Designing a minibinder against RfaH

The target is RfaH, a bacterial transcription antitermination protein.

Target sequence: MSDPITACQPHEPAATGWYLAYTKPRSEQAASAQLARQGYAIYLPLYKTLVRTAEGMAVRHGPMFPRYVFFRPGSAGQSIAPVRSTLGVSHVVRFGATPATVDDALVAALRGFEQQREQASPADLSALKAGRRVVVCAGPLKGLEGLVSATAGKRITVLLDVLGRQTRVSVPDHQLQALAA

Starting binder, 70 residues: MKIEFEVSFEEFRGPLLEFLMSLKKRSGKYSSIEEEGNKIILRNKKNPNLEIEIELKKDGIIRFVFKQKQ

The site combines a helical face of RfaH, including Leu106, Ala109 and Phe113, with strand and loop residues such as Tyr47, Phe65 and Phe95. All structures and outcomes here are computed, with binding judged by a model's score rather than by experiment. Each candidate edits the best binder so far, called the template, and is compared with it.

1. What does L56Y do in the binder's fourth strand? Result: The modelled interaction gets weaker, and the template stays. Leu56 rests against target Phe113. Tyrosine keeps that contact and reaches target Tyr47 and Arg117, but binder Phe9 loses its own contact with Phe113. The larger ring may crowd a neighbour out of place.

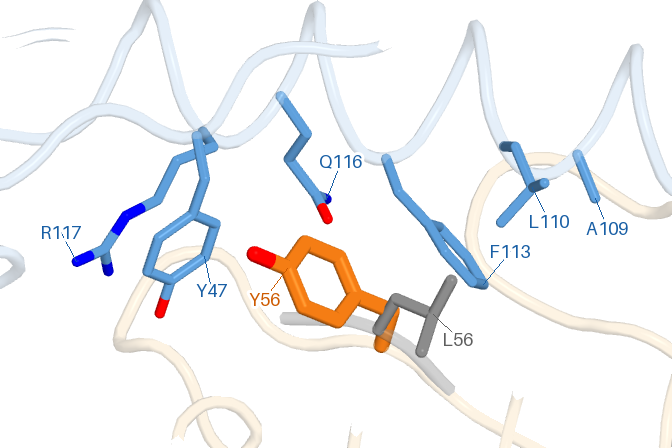
L56Y near target Tyr47, Phe113 and Arg117, with the old side chain gray, the new one orange and target residues blue. In every panel, a dashed line is a polar contact in that particular model; some don't hold up in repeat predictions, and the text doesn't count them.

2. How does L20F/L56V fare, enlarging one leucine and shortening another? Result: Predicted affinity is far lower, and the pair is dropped. Binder Leu20, in the helix, and Leu56 lie against target Leu106 and Phe113 respectively. The model cannot place the candidate reliably, so there are no new contacts to read, and this pair alone cannot tell us which edit is responsible.

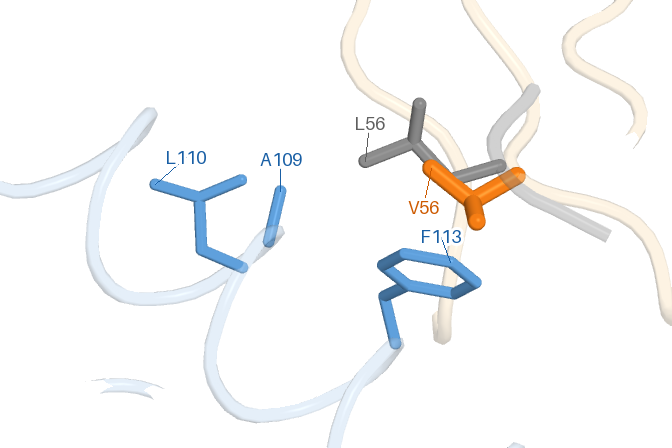
L56V, laid onto the template's pose, near target Ala109, Leu110 and Phe113.

3. What happens with K24Y in the binder's helix? Result: The candidate is far inferior by the score and is set aside. Lys24 touches target Thr101, whereas tyrosine meets Val102, Asp103 and Leu106 and hydrogen-bonds to Asp103. Meanwhile binder Ile33 loses Asp103 and Leu106, and binder Glu35 loses Ala109. The ring seems to win its contacts by displacing the second strand.

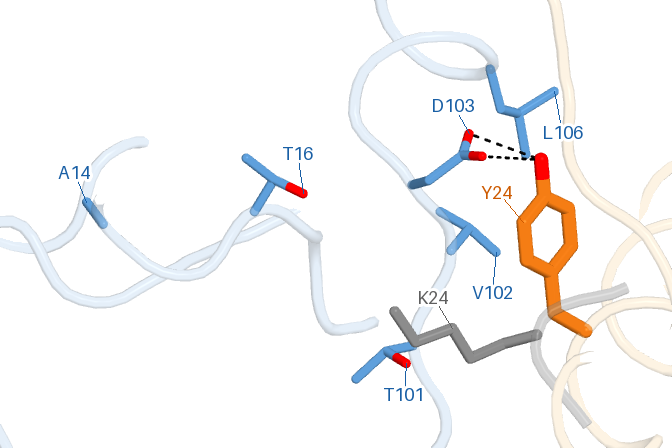
K24Y near target Thr101, Val102, Asp103 and Leu106.

4. What about F9D/R13K, near the start of that helix? Result: The modelled interaction gets much weaker, with no dependable bound structure, so the template stands. Phe9 nestles among target Tyr47, Met64, Phe65 and Phe113. Arg13 hydrogen-bonds to the target's Met64 backbone and lies against Phe65 and Pro66. Aspartate probably suits that greasy pocket poorly, and lysine may not reproduce arginine's hydrogen bond, but the two effects cannot be separated.

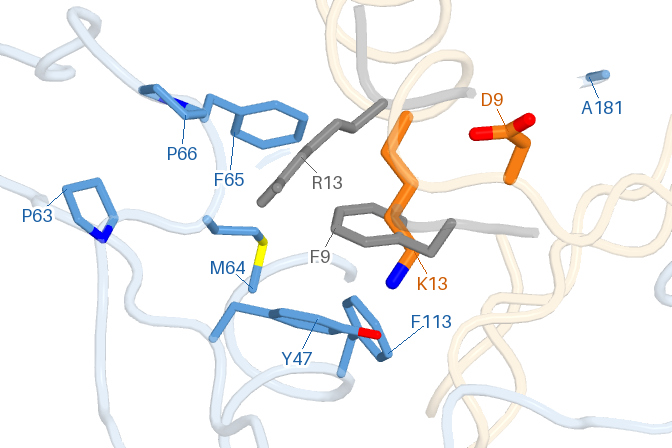
F9D/R13K, laid onto the template's pose, near target Tyr47, Met64, Phe65, Pro66 and Phe113.

5. What comes of D59E, which lengthens an acidic side chain in a binder loop? Result: Predicted affinity is higher, and this becomes the template. Asp59 touches target Asp124 and Lys129, and its backbone hydrogen-bonds to Lys129. In this model, glutamate retains only the Asp124 contact and brings two negative charges close together. These contacts do not explain the gain.

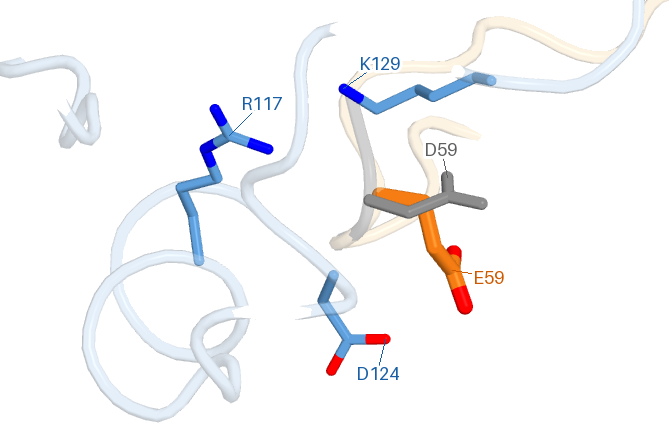
D59E near target Arg117, Asp124 and Lys129.

6. Where does I61N, in the binder's fifth strand, leave us? Result: It is inferior by the score and is not kept. Ile61 only grazes target Lys129, and asparagine makes no lasting contact with RfaH. Binder Glu10 also loses a hydrogen bond to target Tyr47. Isoleucine favors strands more than asparagine does, so the cost may lie in the binder's own structure.

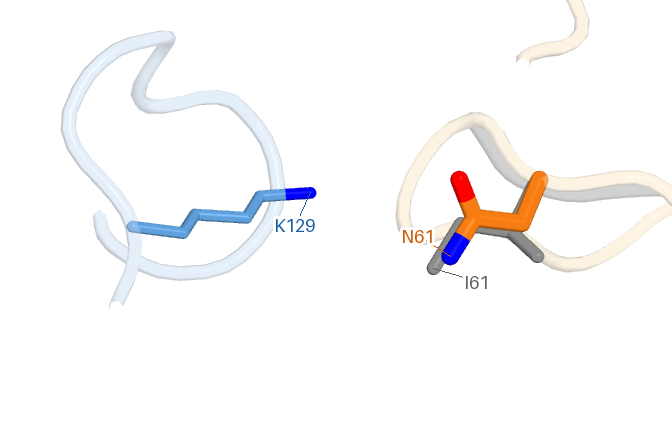
I61N near target Lys129.

7. How does K25R/S31V, in the helix and second strand, compare? Result: The modelled interaction gets stronger, and both edits join D59E in the template. Arg25 lies against target Phe95, as lysine did, while neither serine nor valine at binder position 31 engages RfaH steadily. Arginine's flat tip may suit the aromatic ring, or valine may steady the strand. Neither edit can be credited alone.

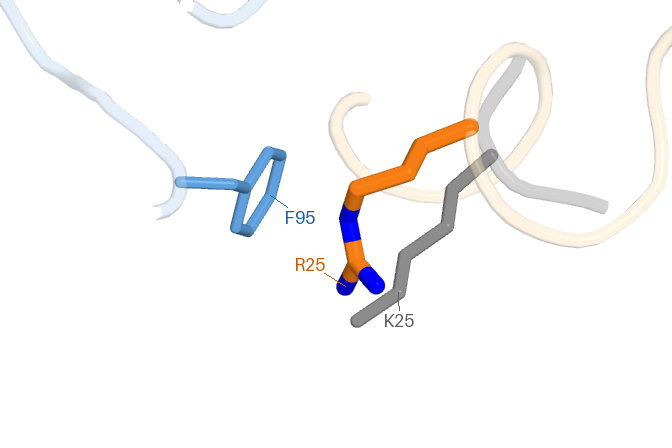
K25R beside target Phe95.

8. What follows from E35S/K58P, in the second strand and a loop? Result: Predicted affinity is about the same, so the template is retained. Glu35 covers target Ala105, Ala108 and Ala109; serine gives up Ala108 but hydrogen-bonds to the Ala105 backbone. Proline keeps Lys58's contact with target Gln116 and its backbone hydrogen bond to Arg117, but forfeits the salt bridge to Asp124. Binder Glu59 also loses a backbone hydrogen bond that the current template makes to target Lys129. Gains and losses may cancel, or all may be small.

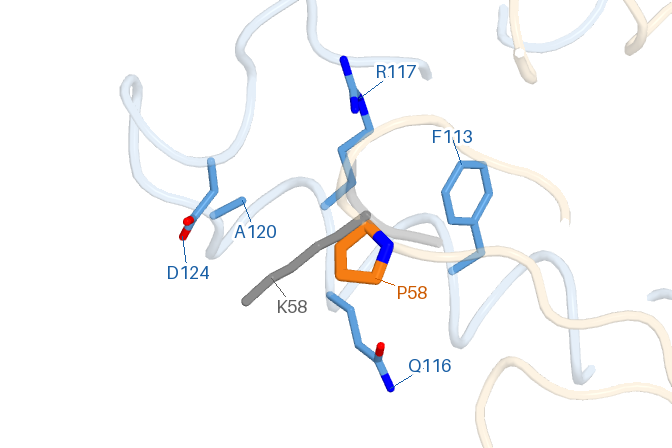
K58P near target Gln116, Arg117 and Asp124.

9. What is the effect of L23V in the binder's helix? Result: The candidate is level with the template by the score and is not adopted. Valine touches target Leu106 just as leucine does, and binder Leu20 now also reaches target Leu110. A shorter hydrophobic side chain appears sufficient here.

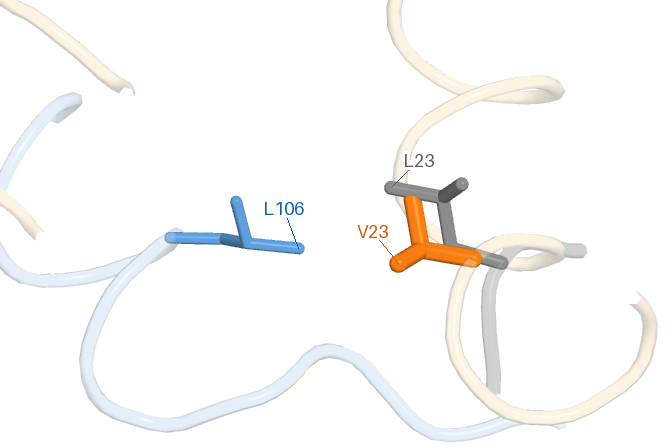
L23V beside target Leu106.

10. What does L20F do on its own? Result: The modelled interaction hardly changes, and leucine stays. Phenylalanine extends the contact from target Leu106 to Val102 and Leu110, and binder Leu17, Ile33 and Leu56 pick up contacts too. The ring evidently fits, though without benefit. This points to L56V, or the combination, as the trouble in candidate 2, although the template has changed since then.

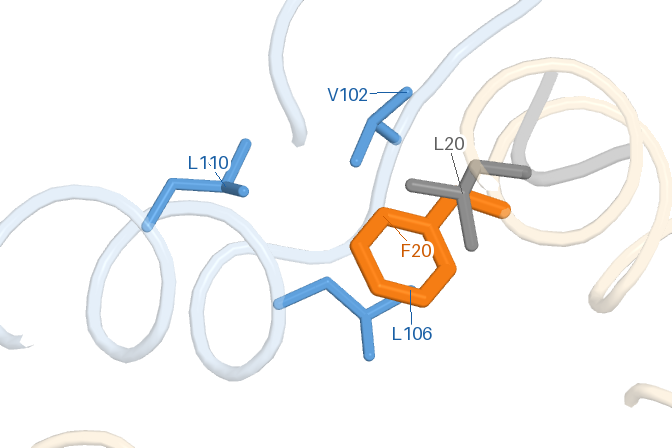
L20F among target Val102, Leu106 and Leu110.

11. Does K67R, in the fifth strand, make a difference? Result: Predicted affinity is essentially unchanged, and the edit is left behind. Neither side chain has a persistent target contact, and the positive charge is preserved, so RfaH probably meets the same surface.

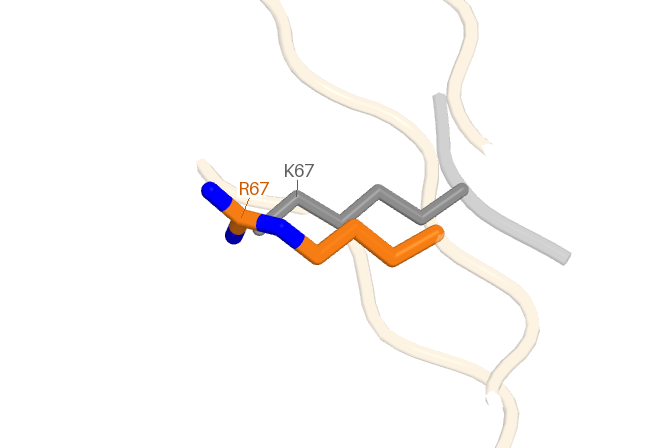
K67R, with no target residue close enough to draw.

12. And M1G/Q68N, near the two ends of the binder? Result: The score is much the same, and the template carries on. Both positions lack regular contact with RfaH before and after, which likely explains why shortening them matters so little.

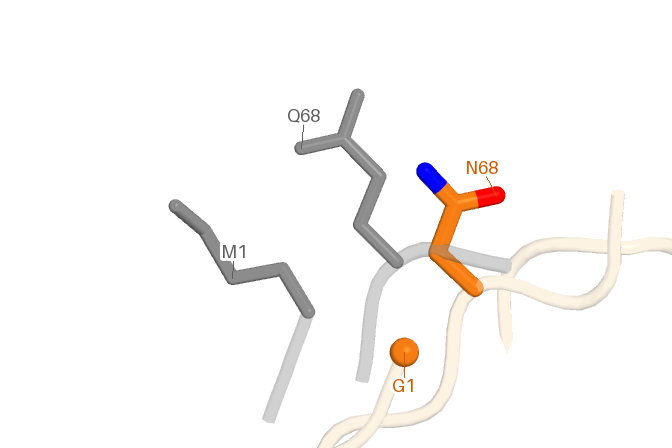
M1G/Q68N, with no target residue close enough to draw.

13. How does S8D, in the first strand, turn out? Result: The modelled interaction is about as strong as before, so serine remains. Ser8 has no stable target partner, while aspartate forms a salt bridge with target Arg132. Binder Glu10 loses its hydrogen bond to target Tyr47, so one polar contact may simply offset another.

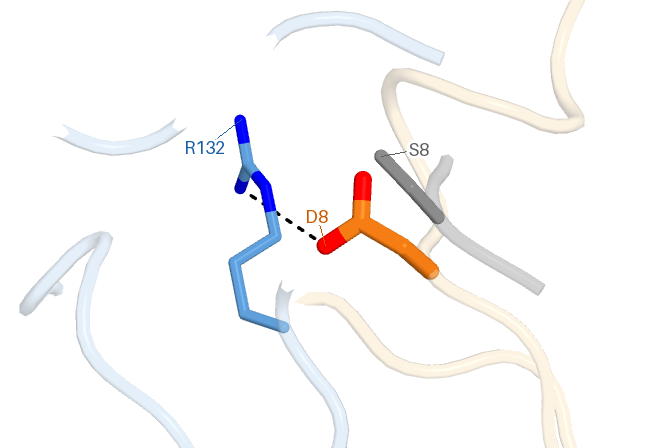
S8D near target Arg132.

14. What if E35L sets a leucine opposite the target's helix? Result: Predicted affinity holds about level, and the edit is not kept. Of the three target alanines that glutamate touches, leucine retains only Ala105. Binder Asn38 loses target Phe113, and binder Glu59 its backbone hydrogen bond to Lys129. As serine also suggested, position 35 seems not to need a charge.

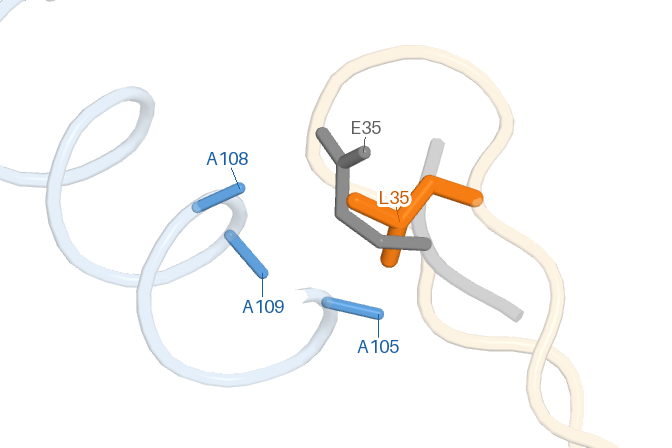
E35L near target Ala105, Ala108 and Ala109.

15. How does K29L/G60P, in the helix and fifth strand, perform? Result: The candidate is far inferior by the score and is discarded. Binder position 29 stays clear of RfaH either way. Gly60 brushes target Tyr47 and Arg117, and proline also skims Asp124 through Ala127. Salt bridges form from binder Lys24 to target Asp103 and from Glu59 to Lys129, but binder Phe9, Glu10 and Glu59 lose their packing against target Phe65, Tyr47 and Asp124 respectively. Rigid proline may distort a backbone that glycine accommodates, though K29L could contribute.

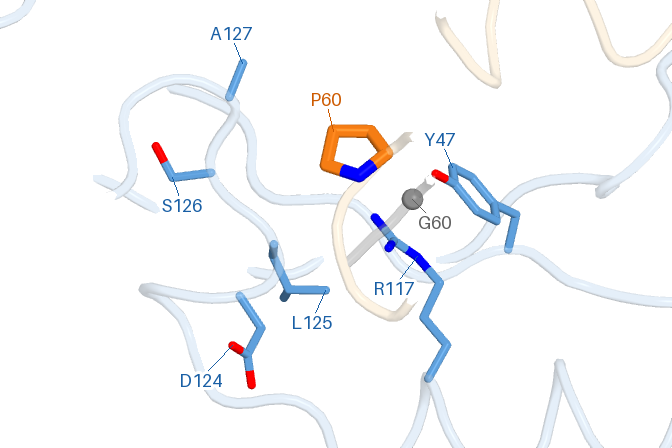
G60P near target Tyr47, Arg117 and Asp124 through Ala127.

16. What does E35F do in the second strand? Result: Predicted affinity is lower, and glutamate stays. Phenylalanine keeps target Ala105 and Ala109 and trades Ala108 for Leu106. Despite gains elsewhere, including the salt bridge from binder Lys24 to target Asp103, binder Ile33 loses Asp103 and Leu106, as in candidate 3, and binder Asn38 loses Phe113. Since serine and leucine are tolerated, the ring's bulk is the likely problem.

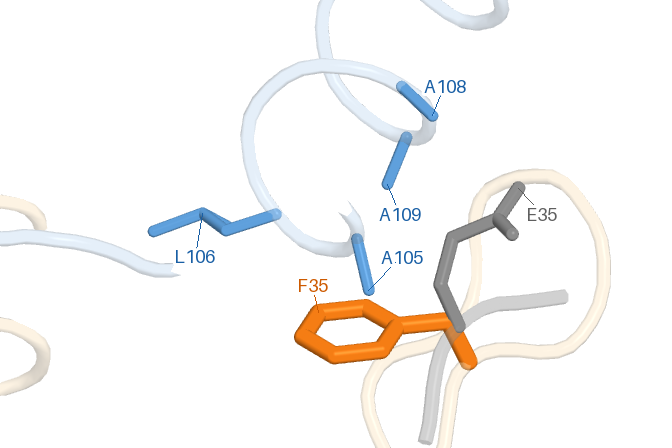
E35F near target Ala105, Leu106, Ala108 and Ala109.

The best design carries K25R/S31V/D59E. It is far superior to the start by the score, and its interface is predicted with confidence.

Final binder: MKIEFEVSFEEFRGPLLEFLMSLKRRSGKYVSIEEEGNKIILRNKKNPNLEIEIELKKEGIIRFVFKQKQ

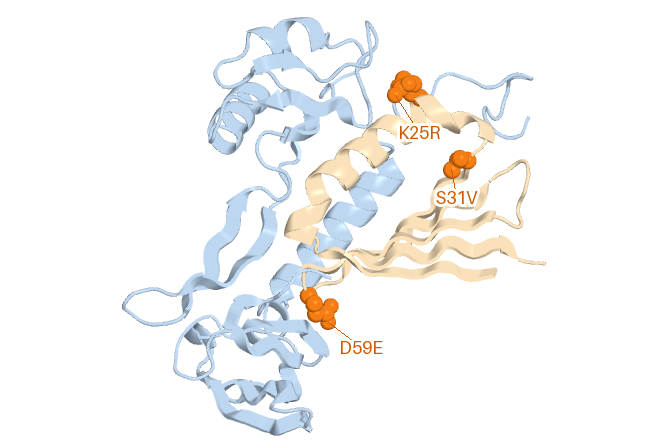
The whole final complex, with the target pale blue, the binder pale orange and side chains that differ from the start as orange spheres.

What, then, does RfaH want? The predictions favor a closely fitted hydrophobic core. Binder Phe9 sits among target Tyr47, Met64, Phe65 and Phe113, with Arg13 bonding to the Met64 backbone, and these two are best preserved. Binder Leu17 and Met21, never edited, cover the patch around target Phe65, Tyr68 and Phe95. Hydrophobic side chains at binder positions 20, 23, 33 and 40 surround target Leu106, with room for phenylalanine at 20 or valine at 23. Opposite target Phe113, leucine is the preferred choice of those tried at position 56.

Around that core, the predictions favor binder Glu59 near target Asp124 and Lys129, Arg25 against target Phe95 together with Val31, and retention of Gly60 and Ile61. They disfavor aromatic rings at binder positions 24, 35 and 56, where each ring gains contacts as its neighbours lose theirs. Neither extra packing nor a new salt bridge is enough to ensure higher predicted affinity.